The target is the ferredoxin-like fold domain-containing protein of the large ribosomal subunit uL30-like family, from placental mammals (Boreoeutheria). Its site is a mostly helical surface that mixes hydrophobic side chains with polar and positively charged ones.

Target sequence: MSPERLSQSVPDKHSLAFVIRMEKIEGVSLLVKSTIMKLGLKKLFSGVFVKVTPQSMRMLRTVEPYVTCGFPNLKSVRELILKRGQAKINNKTVPLTDNTVIEEHLGQFGVICLEDLIHEIAFPGKHFQQISSFLCPFHLSVARHATKNRVGFLKGMGSPGCRGDRINQLIRQLN

Starting minibinder, 79 residues: SEEEAEMALLEEIFDTIKEGLEFLPIELGDRAYAEFVRLMQVADKIKDPKERMEYLRKVLEIVKAAKAEWKREKAEEEQ

Every structure and outcome here reflects a computed view of the interface, not a laboratory measurement.

The site spans two target stretches, Ser29 to Lys38 and Pro54 to Thr62. The binder's first and second helices each reach both stretches, while its third helix touches target Leu30. Each variant is built on the best design so far, called the baseline, and its edits are kept only if it improves on that design.

## Variant 1: M7W/L10N/V37Y

With M7W/L10N/V37Y, binding is expected to fall far below the baseline. In the binder's first helix, Met7 grazes target Lys33 and Met37, and Leu10 rests on target Leu30. In the second, Val37 meets target Leu31. The variant cannot be placed reliably, so its contacts are unknown. Crowding by the new rings and loss of a hydrophobic leucine are both plausible causes.

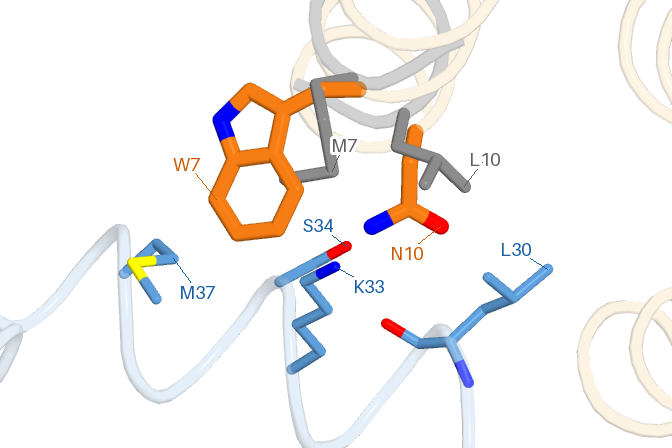
M7W/L10N is overlaid on the earlier pose near target Leu30, Lys33, Ser34 and Met37, with old side chains gray, new ones orange and target residues blue. Here and below, any dashes link polar atoms that lie close in one sampled model; the text counts only contacts that most of the models share.

## Variant 2: D44F

For D44F, the predicted verdict is strongly destabilizing for binding. Binder Asp44, in the second helix, lies against target Ser29 and hydrogen bonds to the backbone of target Leu30. A phenyl ring cannot replace that bond and needs more room, which may be why no dependable pose emerges.

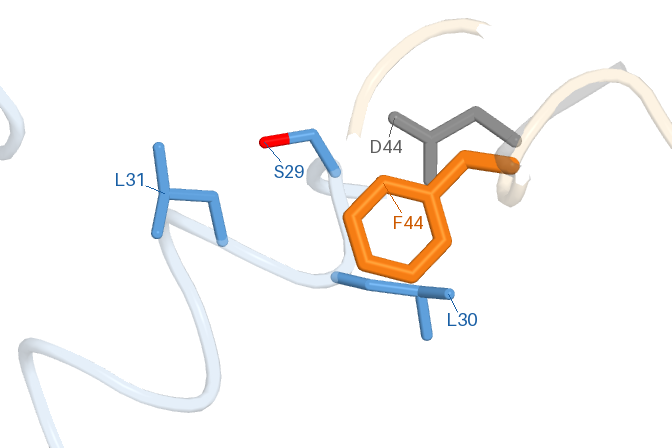
D44F is overlaid on the earlier pose beside target Ser29, Leu30 and Leu31.

## Variant 3: K18Y/G29V/D44L

Placed in the baseline, K18Y/G29V/D44L shifts predicted binding sharply downward. Binder Lys18, in the first helix, has a backbone hydrogen bond with target Gln55 and leans on Met59, while binder Gly29, in the second, skims target Arg58. The new arrangement is uncertain. Losing Asp44 is a reasonable suspect, though either other edit could contribute.

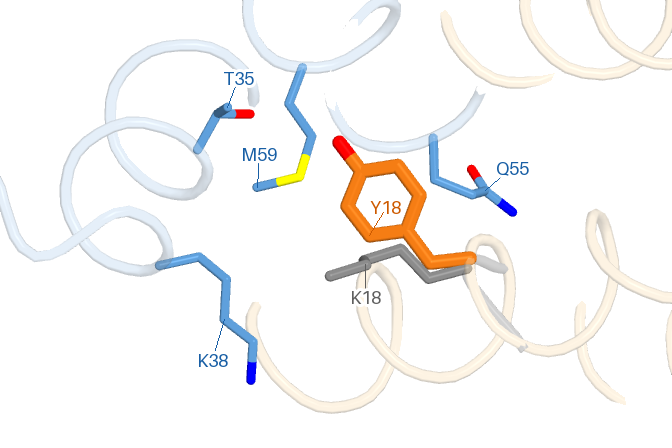
K18Y is overlaid on the earlier pose among target Thr35, Lys38, Gln55 and Met59.

## Variant 4: E11S

Once E11S is made, binding is expected to increase, and this becomes the baseline. Binder Glu11, in the first helix, forms a salt bridge with target Lys38, and serine makes a hydrogen bond there instead. Binder Asp15 already pairs with that lysine, so another negative charge nearby may be unnecessary. A salt bridge is not automatically the better contact.

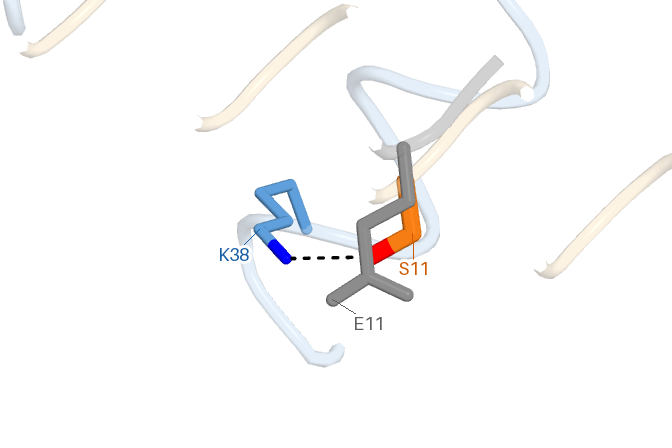
E11S is shown beside target Lys38.

## Variant 5: T16E/L21E/E22G

The change T16E/L21E/E22G is computed to destabilize binding. In the first helix, binder Leu21 lies against target Gln55 and binder Glu22 brushes it. Neither replacement keeps a steady contact, and position 16 has none either way.

Elsewhere, binder Met7 and Leu10 gain target Ser34, and binder Glu19 pairs with target Arg58. However, binder Phe14 loses target Leu31, and binder Ile26 loses its backbone hydrogen bond to Arg58. The gains apparently fail to compensate, and glycine may also loosen the helix.

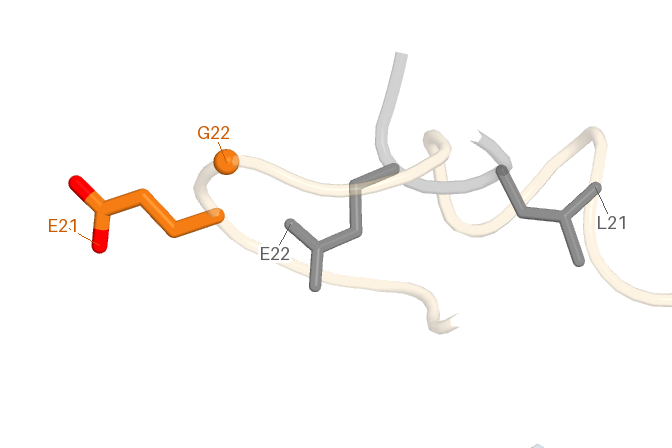
L21E/E22G is shown with the old binder overlaid on the new pose and no target residue near enough to draw.

## Variant 6: L10M/L21G/D44P

Introducing L10M/L21G/D44P greatly weakens modelled binding. The original residues touch target Leu30, Gln55 and Ser29, but the variant has no trustworthy placement. Glycine and proline both tend to disrupt helices, and the Asp44 side chain is removed again, so the cause could lie in the fold or the interface.

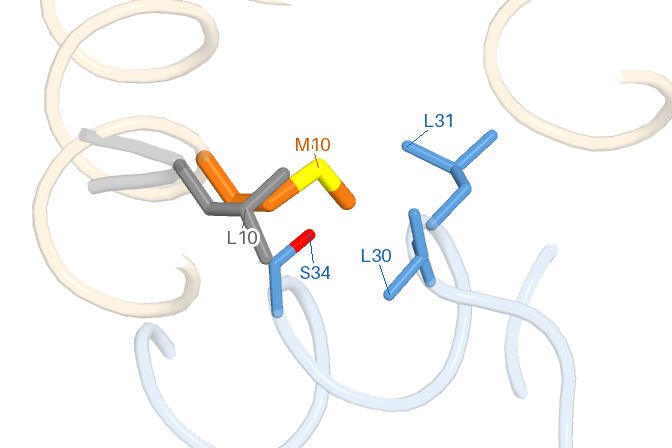
L10M is overlaid on the earlier pose near target Leu30, Leu31 and Ser34.

## Variant 7: D30Q

With D30Q, binding is expected to drop steeply. Binder Asp30, in the second helix, forms a salt bridge with target Arg58. Glutamine is polar but longer and uncharged, and the pose becomes uncertain. Because the edit stands alone, it suggests that this charge pair matters much more than the one at position 11.

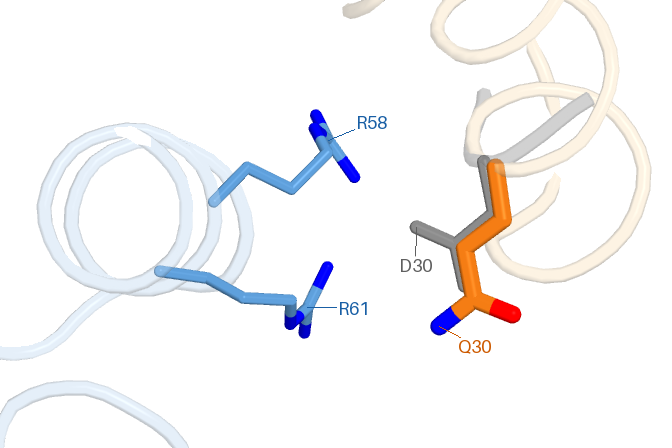
D30Q is shown with target Arg58 and Arg61.

## Variant 8: I26P

The prediction for I26P is neutral for binding, so the baseline stands. Binder Ile26, early in the second helix, touches target Pro54 and makes a backbone hydrogen bond to Arg58. Proline keeps the bond and gives up the packing, which therefore seems to add little.

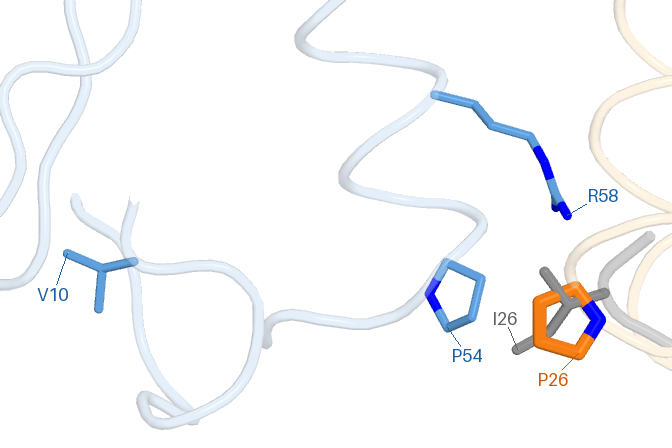
I26P is shown near target Val10, Pro54 and Arg58.

## Variant 9: I26E

Placing I26E in the baseline leaves predicted binding about where it was. Glutamate retains both the contact with target Pro54 and the backbone bond to Arg58. When hydrophobic, cyclic and charged residues fare alike, side-chain identity probably matters little.

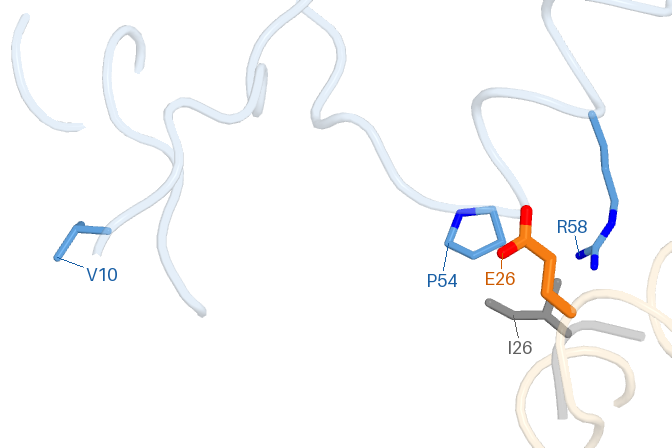
I26E is shown near target Val10, Pro54 and Arg58.

## Variant 10: F14Y/I26V/R52W

Once F14Y/I26V/R52W is introduced, binding is expected to decrease greatly. Binder Phe14, in the first helix, nestles among target Leu31, Thr35, Lys38 and Met59, and binder Arg52, in the third, just reaches target Leu30. No clear pose results. Since position 26 has been tolerant, a buried tyrosine hydroxyl or the bulky tryptophan seems the likelier cause, but neither is isolated.

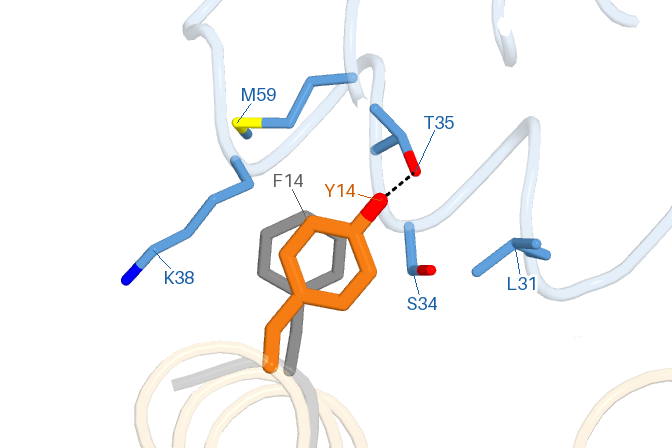
F14Y is shown among target Leu31, Ser34, Thr35, Lys38 and Met59.

## Variant 11: F14L/G29A/Q41E

For F14L/G29A/Q41E, the predicted verdict is stabilizing for binding, and all three edits enter the baseline. Binder Leu14 contacts target Ser34 and Lys38, giving up Leu31, Thr35 and Met59. In the second helix, Ala29 only skims target Arg58, as glycine did, and position 41 has no lasting contact before or after.

Binder Met7 and Leu10 now reach target Ser34, although Ile26 loses its backbone bond. The smaller leucine may let the first helix settle closer, but the credit belongs to the set.

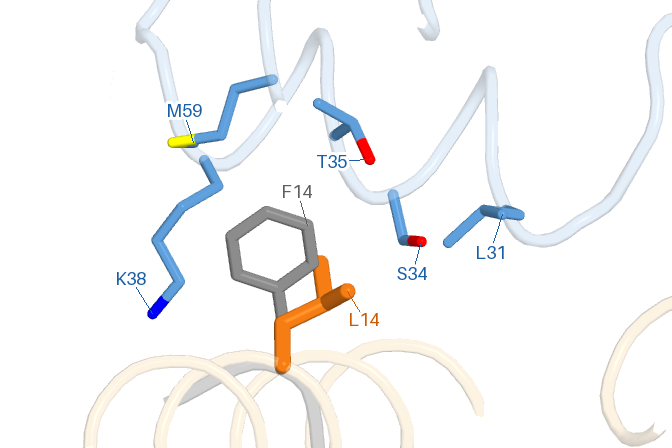
F14L is shown among target Leu31, Ser34, Thr35, Lys38 and Met59.

## Variant 12: M7D

Adding M7D leaves modelled binding roughly unchanged. Binder Met7 lies across target Lys33, Ser34 and Met37, whereas aspartate holds no steady contact. That packing seems dispensable, perhaps because it sits at the edge of the interface.

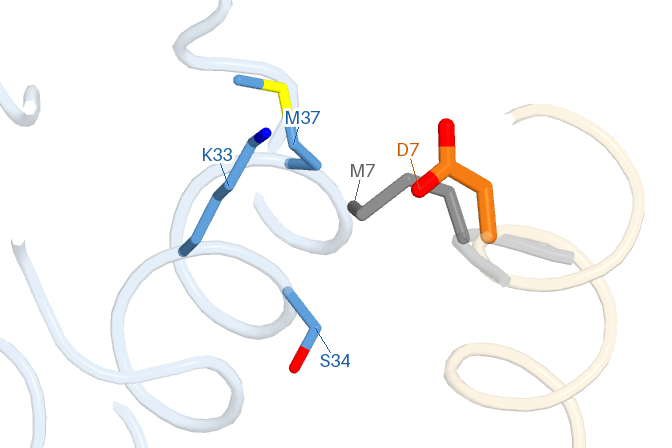
M7D is shown near target Lys33, Ser34 and Met37.

## Variant 13: L10Y

With L10Y, binding is expected to fall far below the baseline. Tyrosine touches target Leu30 and Ser34 just as leucine does, but binder Leu14 loses target Lys38. The larger ring may displace the helix, though the contacts alone do not explain so large a drop.

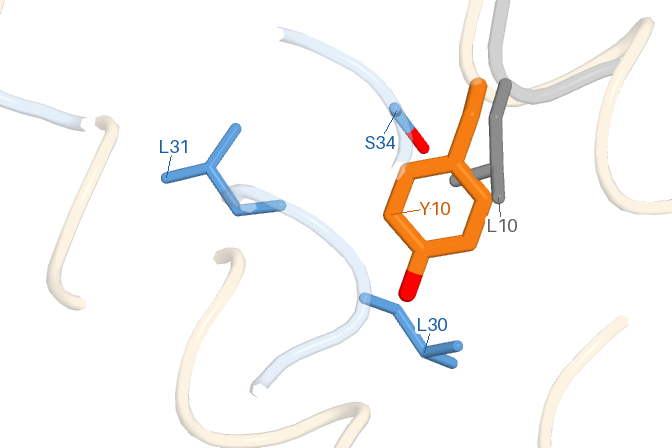
L10Y is shown beside target Leu30, Leu31 and Ser34.

## Variant 14: L14F/T16E/I26D

The change L14F/T16E/I26D is predicted to destabilize binding. Binder Phe14 regains its earlier partners, while binder Met7 and Leu10 lose target Ser34. Position 16 still makes no steady contact, and Asp26 keeps target Pro54 but loses the contact Ile26 has with target Ser9 in this baseline. This supports a preference for leucine at position 14 without isolating it.

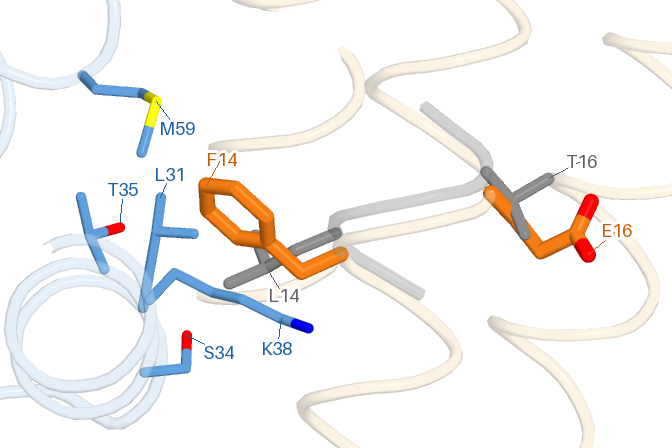
L14F/T16E is shown with target Leu31, Ser34, Thr35, Lys38 and Met59.

## Variant 15: L21K/E22N/D44N

Placed in the baseline, L21K/E22N/D44N sharply lowers predicted binding. Beforehand, binder Leu21 grazes target Gln55 and Arg58, binder Glu22 rests on Gln55, and Asp44 bonds to the target backbone. Afterward the pose is unresolved. Even the similarly sized asparagine may be a poor substitute for Asp44, although a lysine near target Arg58 could also be repelled.

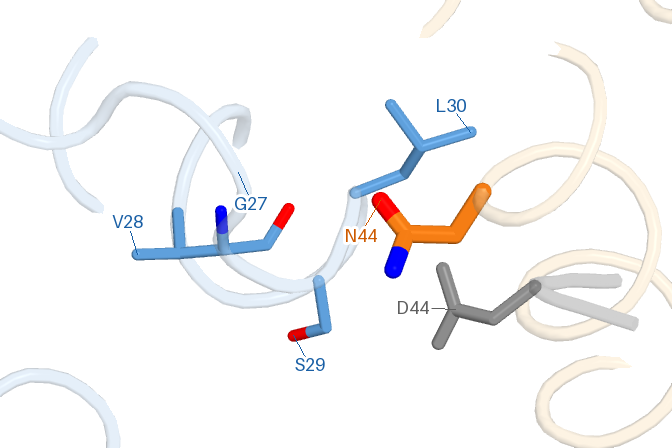
D44N is overlaid on the earlier pose beside target Gly27, Val28, Ser29 and Leu30.

## Variant 16: S11L/K18L/A29G

Once S11L/K18L/A29G is made, binding is expected to increase, giving a new baseline. Binder Leu11 trades serine's hydrogen bond for packing against target Ser34 and Lys38. Binder Leu18 replaces a backbone bond to target Gln55 with packing against Lys38, Gln55 and Met59. The restored Gly29 still only skims target Arg58.

Binder Leu14 moves from target Ser34 to Thr35, and binder Ile26 recovers its backbone bond. Lysine has a long hydrocarbon stem, so the leucines may help by covering that part of target Lys38. Removing a nearby positive charge could also help.

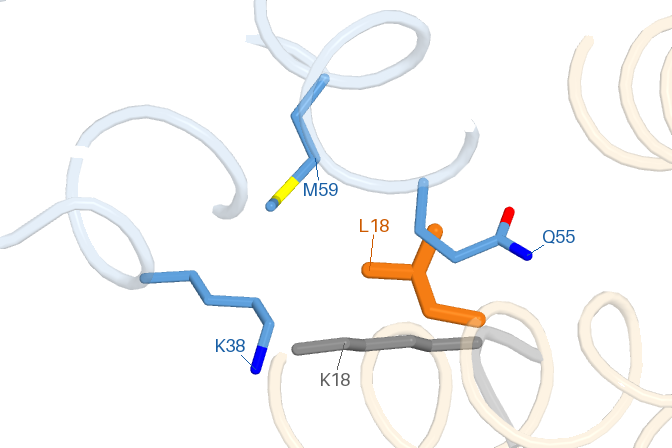
K18L is shown with target Lys38, Gln55 and Met59.

## Variant 17: D15N/I26E/E35D

The computed verdict on D15N/I26E/E35D is neutral for binding. In the first helix, binder Asn15 replaces the salt bridge to target Lys38 with a hydrogen bond. Binder Glu26 keeps the backbone bond to target Arg58 but loses Pro54, and binder position 35, in the second helix, stays out of steady contact. A neutral polar partner appears adequate for Lys38 here.

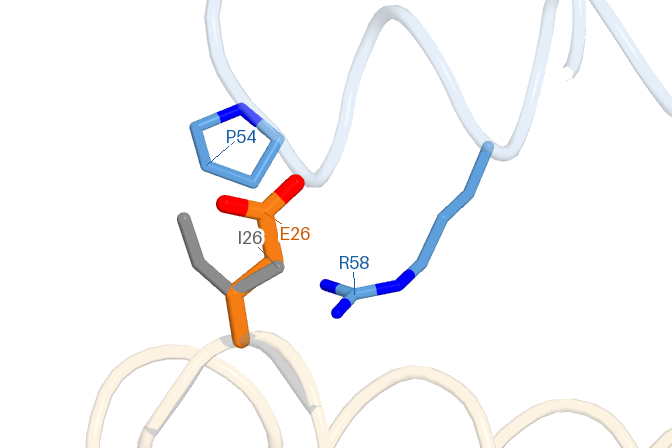
I26E is shown beside target Pro54 and Arg58.

## What the target wants

The best design is variant 16, which carries E11L/F14L/K18L/Q41E relative to the start and is predicted to bind far better, with a confidently modelled interface.

Final sequence: SEEEAEMALLLEILDTILEGLEFLPIELGDRAYAEFVRLMEVADKIKDPKERMEYLRKVLEIVKAAKAEWKREKAEEEQ

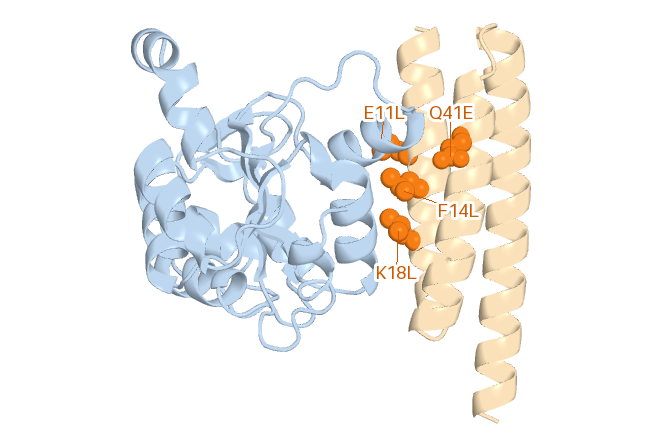
The final complex shows the target in pale blue, the binder in pale orange and the side chains that differ from the start as orange spheres.

On the binder's first helix, the predictions favor medium-sized hydrophobic side chains: Leu10 against target Leu30 and Ser34, and Leu11, Leu14 and Leu18 around target Lys38. The evidence for those last three comes from combined edits. Aspartate or asparagine at position 15 supplies a polar partner for the lysine.

On the second helix, they favor Asp30 opposite target Arg58 and Asp44 at the backbone of target Leu30. Between these, binder Tyr33 hydrogen bonds to target Thr62, and binder Phe36, Val37 and Met40 cover target Leu31, though none of the four is tested alone. Binder positions 7 and 26 appear tolerant.

The predictions argue against replacing Asp30 or Asp44 and against tyrosine at position 10. More tentatively, they disfavor aromatic rings at position 14 and glycine within the first helix.